The target was Cx9C motif-containing protein 4 from Bdelloidea: MTEDNDQQKEFCQKFACELQTCLDKHTYNQDKCEKVLNKLKQCCLEHGAQSPVVCSGFPTSKSSSSK

The starting design was an 83-residue helical minibinder: SPSEIELEVLREELAIANVVAIKKAYSYSELSKEVMRVGKKAVPKWRKAEKEGDIEKLIEVIKEEIRRNKEIIAEIKALEAAQ

Folding the sequences together gives this model.
Amino acid sequence: MTEDNDQQKEFCQKFACELQTCLDKHTYNQDKCEKVLNKLKQCCLEHGAQSPVVCSGFPTSKSSSSK
Amino acid sequence: SPSEIELEVLREELAIANVVAIKKAYSYSELSKEVMRVGKKAVPKWRKAEKEGDIEKLIEVIKEEIRRNKEIIAEIKALEAAQ
Repeated sequence: MTEDNDQQKEFCQKFACELQTCLDKHTYNQDKCEKVLNKLKQCCLEHGAQSPVVCSGFPTSKSSSSK
Repeated sequence: SPSEIELEVLREELAIANVVAIKKAYSYSELSKEVMRVGKKAVPKWRKAEKEGDIEKLIEVIKEEIRRNKEIIAEIKALEAAQ
């Protein structure tokens, strides 16, 4: 995750990895990881096209809140 | 080592599969509980393997968690398609 030797990573993957680290630390107590989950959710709203696999489980912006 | 590289790849794959399962399961309370149960059961297993330095066991535990999360995602997709 923190190693810079990786292949093509999706833009939002780093937040998915942060969430998993947080869940492991707190034994899947999701309330303690809500802040990290929100970061990932925001990333997928803004950059979901650049993170199709990581963000595939999130509601997509159906709308035109393009700029 | 090859096993350590595989472990790093699997940890990233787990993070992706888990996050997708958690979010898709949000509207299905029973499946959301199942995602949490899978993770809670996996934590002591990989902690024991990590303490023992057993990378092959770590890989097995993570692969199983990924498989179970993907099964939950597939179940949710089937439920969505049935609507």

The site combined a helical face of the target, including Q13, A16, C17, Q20 and D24, with loops carrying K9, T27, Y28 and the stretch from V53 to F58. Binder helix 1 lay against the helical face and reached target V54 and F58. Binder helix 2 covered target D24, T27 and Y28, while E65 in binder helix 3 also met Y28.

All structures and outcomes were computed rather than measured, with each effect judged by comparing predicted interfaces. Every candidate was made from the best design so far, called the template, and compared with it.

## Candidate 1: A15W+V20M

A15W+V20M was computed to be unfavorable. The binder could no longer be placed reliably on the target. In the template, binder A15 nestled against target A16, C17 and Q20, whereas binder V20 only grazed the loop around target V54. Tryptophan was probably too large for the alanine's space, although the two substitutions were not separated.

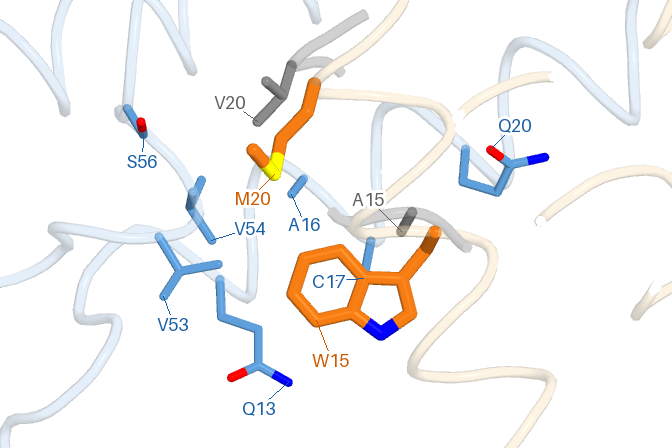
A15W+V20M near target A16, C17, Q20 and V54, with old side chains in gray, new ones in orange and target residues in blue. In every panel, a dashed line is a polar contact in that particular model; the discussion ignores those that don't recur across predictions.

## Candidate 2: W46K

W46K gave a large predicted gain. The tryptophan in binder helix 2 had rested against target D24, and the lysine formed a salt bridge with it. A positive amine presumably suited this carboxylate much better than an aromatic ring did. The candidate became the template.

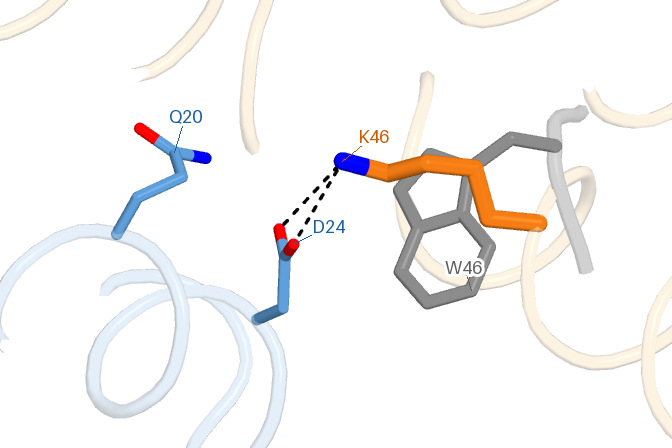
W46K beside target Q20 and D24.

## Candidate 3: I22V+R47Y+E65F

I22V+R47Y+E65F underperformed severely in silico and yielded no dependable complex. In the template, binder R47 hydrogen-bonded to target T27 and the backbone of D24 and K25, and binder E65 to target Y28. Binder I22 made only marginal contact. Replacing polar partners with aromatic rings may have disrupted the fit, but no single substitution could be blamed.

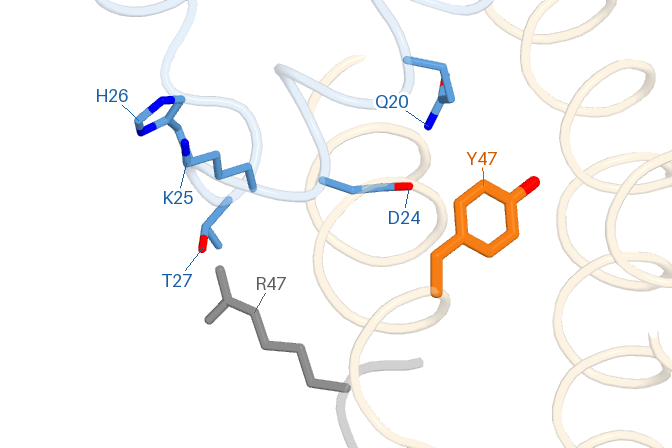
R47Y, laid onto the template's pose, near target D24, K25 and T27.

## Candidate 4: A15V

A15V brought a predicted loss. Valine touched the same target residues as alanine, A16, C17 and Q20, but neighboring binder I16 lost its contact with target V54. The branched side chain may have nudged helix 1 out of position, suggesting that even modest extra bulk fitted poorly here.

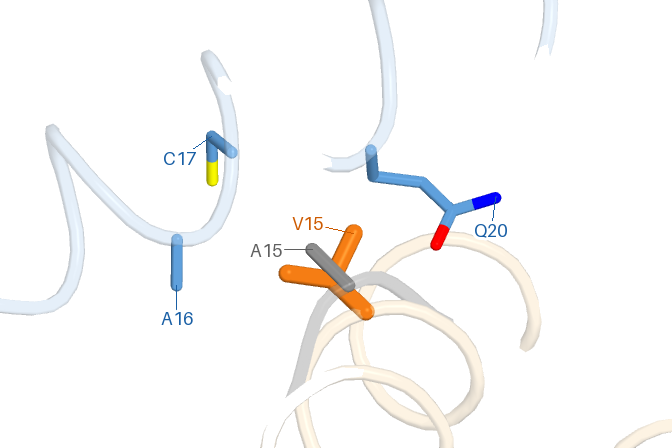
A15V against target A16, C17 and Q20.

## Candidate 5: V9K

V9K was computed to be roughly neutral, and the template was retained. Neither valine nor lysine at this helix 1 position made a persistent contact with the target, which probably explained the indifference to charge.

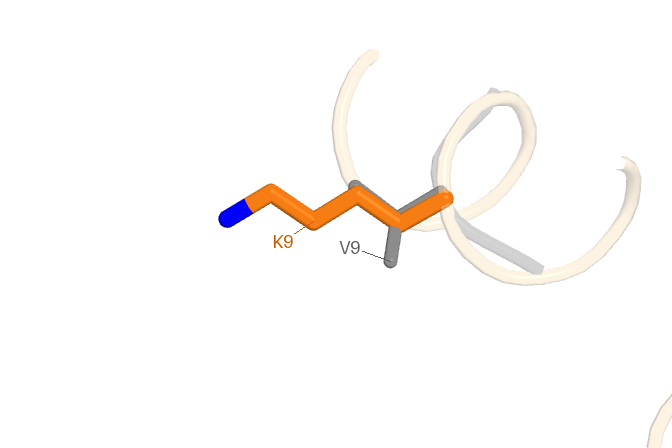
V9K on the binder, with no target residue close enough to be drawn.

## Candidate 6: N18H

N18H underperformed the template in silico. The asparagine in binder helix 1 had hydrogen-bonded to, and packed against, both target Q20 and Y28. Histidine kept only the bond to Q20 and the packing on Y28. The compact amide apparently bridged these residues with a geometry that the ring could not reproduce.

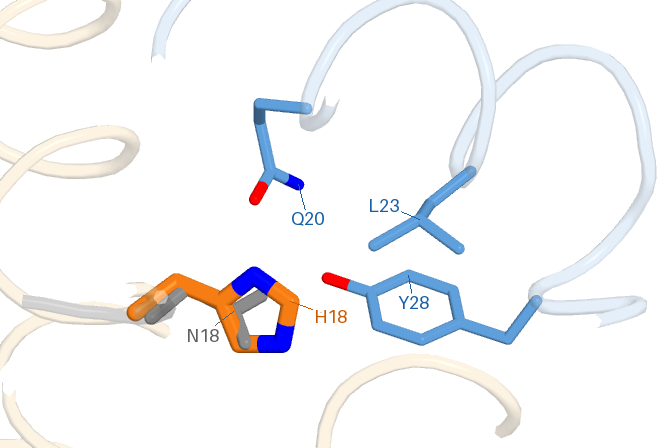
N18H with target Q20, L23 and Y28.

## Candidate 7: V43Y

V43Y produced a large predicted loss, leaving the binder's placement uncertain. The valine in binder helix 2 had fitted against target T27 and Y28. A tyrosine ring probably needed more room than this loop allowed.

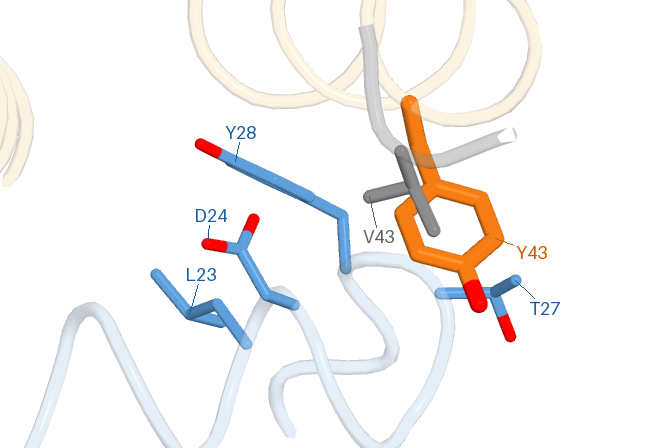
V43Y near target D24, T27 and Y28.

## Candidate 8: E65W

E65W was computed to be strongly unfavorable, and no convincing arrangement of the chains emerged. Binder E65 had hydrogen-bonded to target Y28 while lying near the like charge of target D24. Losing that bond, adding bulk, or both seemingly outweighed any relief from repulsion.

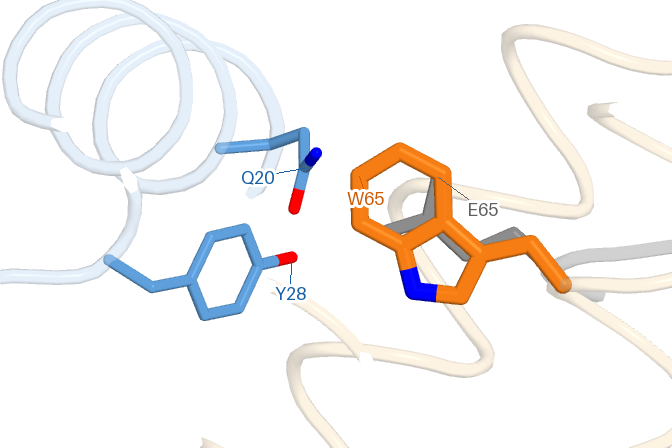
E65W beside target Q20 and Y28.

## Candidate 9: R47E

R47E performed about as well as the template in silico and was not kept. Arginine's hydrogen bonds from binder helix 2 to target T27 and the backbone of D24 and K25 disappeared, and glutamate found no lasting partner. The contacts did not explain this tolerance, though exposed hydrogen bonds often contribute little because water competes for them.

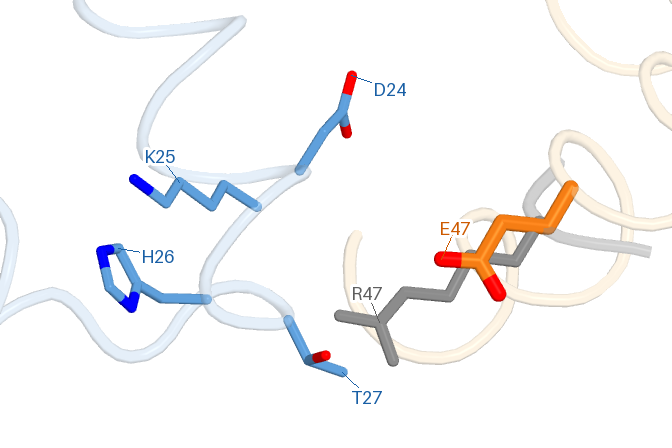
R47E near target D24, K25 and T27.

## Candidate 10: I5E+M36K+V43K

I5E+M36K+V43K resulted in a predicted loss. Binder position 5 had no stable target contact before or after. Binder K36 largely gave up methionine's packing on target Y28, and binder K43 traded valine's packing for hydrogen bonds to target T27 and the backbone of D24 and K25.

In helix 1, binder E12 exchanged its salt bridge with target K9 for a hydrogen bond to target Q13. Binder A15 also lost contact with target A16, and binder N18 its bond to target Q20. The new polar contacts apparently could not make up for these losses.

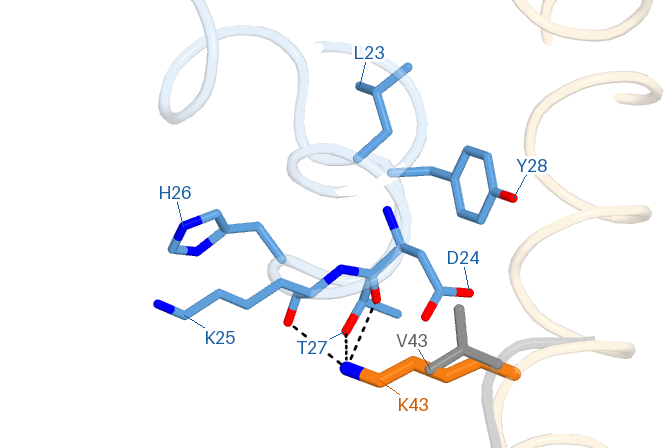
V43K with target D24, K25, T27 and Y28.

## Candidate 11: V9K+L14N+V19A

V9K+L14N+V19A outperformed the template in silico and replaced it. In binder helix 1, L14 had packed against target Q20, and V19 against target A16 and L40, but their replacements only brushed these residues. Binder A15 lost contact with target A16, and binder position 9 still had no regular partner.

Reduced contact did not readily explain the gain, although less bulk may have let the helix settle more comfortably. V9K alone had been neutral, which pointed toward the other substitutions without distinguishing between them.

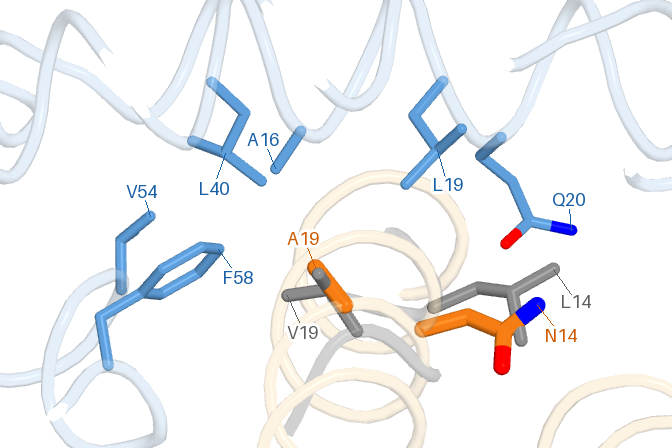
L14N+V19A near target A16, L19, Q20 and L40.

## Candidate 12: N18W+K24H+K46R

N18W+K24H+K46R was computed to be highly unfavorable, with no trustworthy docked structure. In the template, binder N18 bridged target Q20 and Y28, binder K24 skimmed target S56 and G57, and binder K46 paired with target D24. Arginine preserved the charge at position 46, so tryptophan at 18 was the likeliest cause, an inference consistent with N18H.

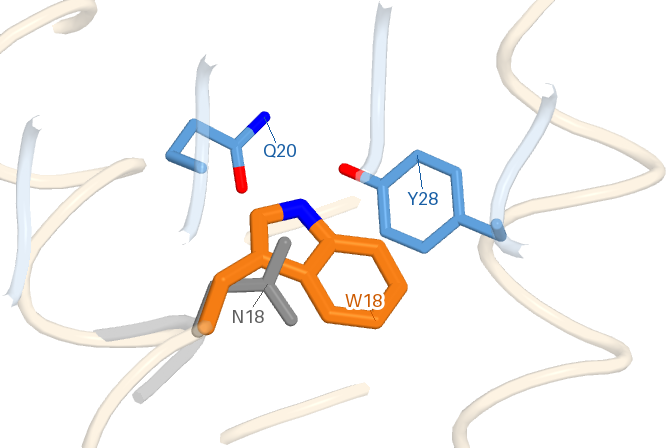
N18W beside target Q20 and Y28.

## Candidate 13: N18Q+V20T+K40L

With N18Q+V20T+K40L came a large predicted loss. Binder Q18 held target Y28 but not Q20, binder T20 loosened the packing on target V54, and binder L40 touched target T27 as well as Y28.

Elsewhere, binder A19 and I22 gained contacts with target A16 and L37, respectively. However, binder E12 lost its salt bridge, binder K23 left target G57, and binder V43 left target T27. The longer amide at position 18 may have shifted the interface, but its effect was not isolated.

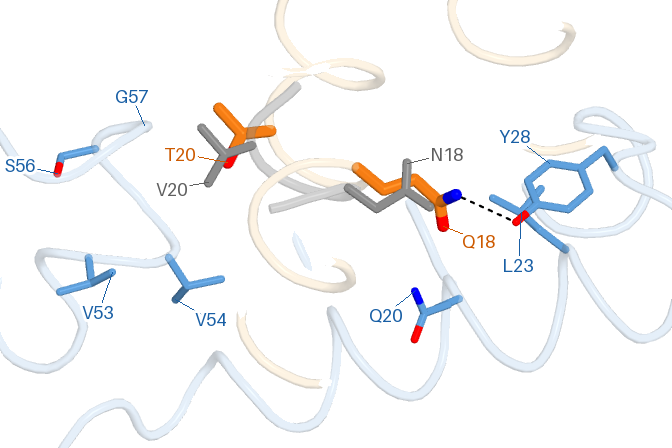
N18Q+V20T with target Q20, Y28 and V54.

## Candidate 14: N14R+V20L+E65F

N14R+V20L+E65F underperformed by a wide margin in silico. Binder R14 packed against target Q20 and formed a salt bridge with target D24, while binder L20 lay on target S56 instead of V54. Binder F65 touched target Y28 without glutamate's hydrogen bond. The links from binder E12 to target K9 and the hydrogen bond from binder N18 to target Q20 also broke. The new salt bridge evidently did not offset the wider disturbance.

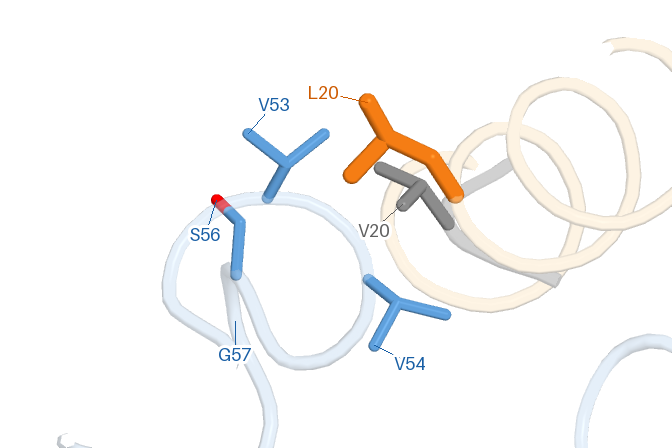
V20L near target V53, V54 and S56.

## Candidate 15: E12D+Y26E

E12D+Y26E was computed to be favorable, and both substitutions were carried forward. The shorter binder D12 kept the salt bridge with target K9 but no longer touched target C17. Farther along helix 1, binder E26 formed a salt bridge with target K41, where tyrosine had made no sustained contact. Binder K23 lost its packing on target G57. The added charge pair plausibly drove the gain, although neither substitution was tested alone.

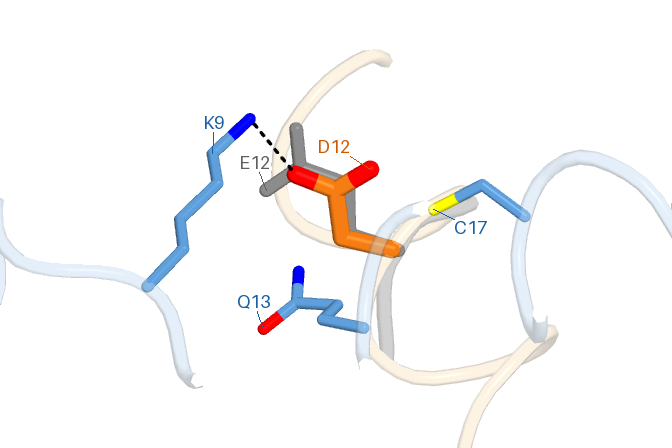
E12D with target K9, Q13 and C17.

## Candidate 16: K23G

K23G yielded a predicted gain and became the template. The lysine in binder helix 1 had packed against target K41 and F58, whereas glycine scarcely reached target G57 and F58. Binder K24 lost its packing on target G57, and binder E65 came close to target D24. These changes offered no obvious benefit, but removing a positive charge beside target K41 may have eased repulsion or crowding.

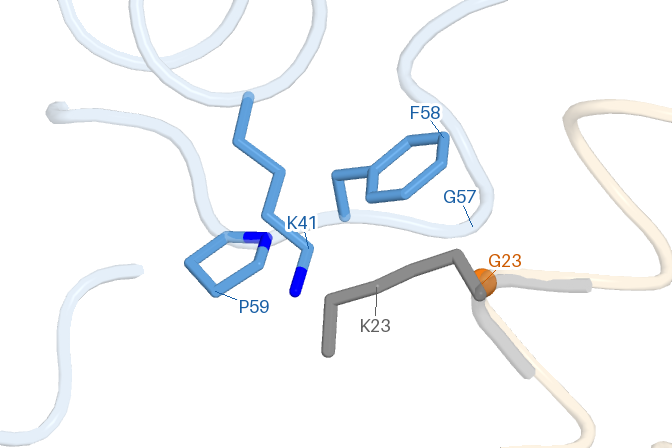
K23G near target K41, G57 and F58.

## Candidate 17: D12F+I16L+K24R

D12F+I16L+K24R was computed to be unfavorable. Binder F12 packed against target Q13 and C17 but gave up the salt bridge with target K9. Binder L16 added target V53 to isoleucine's contacts, and binder R24 hydrogen-bonded to the backbone of target S56 and touched G57. The lost charge pair may have mattered more than these additions, though the substitutions were not separated.

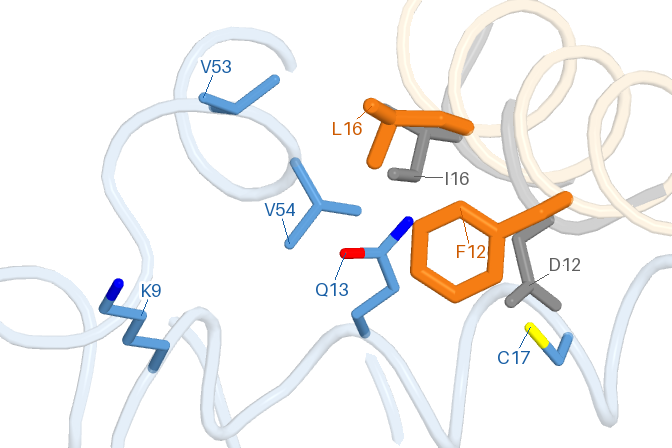
D12F+I16L with target K9, Q13, C17, V53 and V54.

## The final design

Candidate 16 was the best design overall: SPSEIELEKLRDENAIANAVAIGKAESYSELSKEVMRVGKKAVPKKRKAEKEGDIEKLIEVIKEEIRRNKEIIAEIKALEAAQ

It carried V9K+E12D+L14N+V19A+K23G+Y26E+W46K, had a confidently predicted interface, and far outperformed the starting design in silico. In this complex, binder K9 also touched target N5.

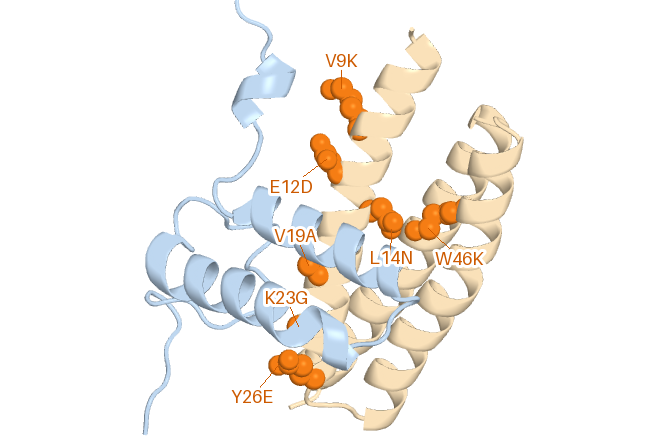
The whole final complex, with the target in pale blue, the binder in pale orange and side chains that differ from the start as orange spheres.

The predictions favored complementary charges around the site: lysine at binder position 46 for target D24, the clearest single improvement, and acidic residues at 12 and 26 for target K9 and K41. At the center, they favored binder N18 bridging target Q20 and Y28, with binder E65 hydrogen-bonding to Y28 and binder M36, K40 and V43 packed around it. Along binder helix 1, they favored small residues at 15, 19 and 23, with I16 and V20 against target V54, although several of these preferences rested on combined substitutions.

The predictions argued against extra bulk at binder position 15, replacement of N18, aromatic rings at 43 or 65, and new contacts obtained at the expense of the polar links to target K9, Q20 and Y28.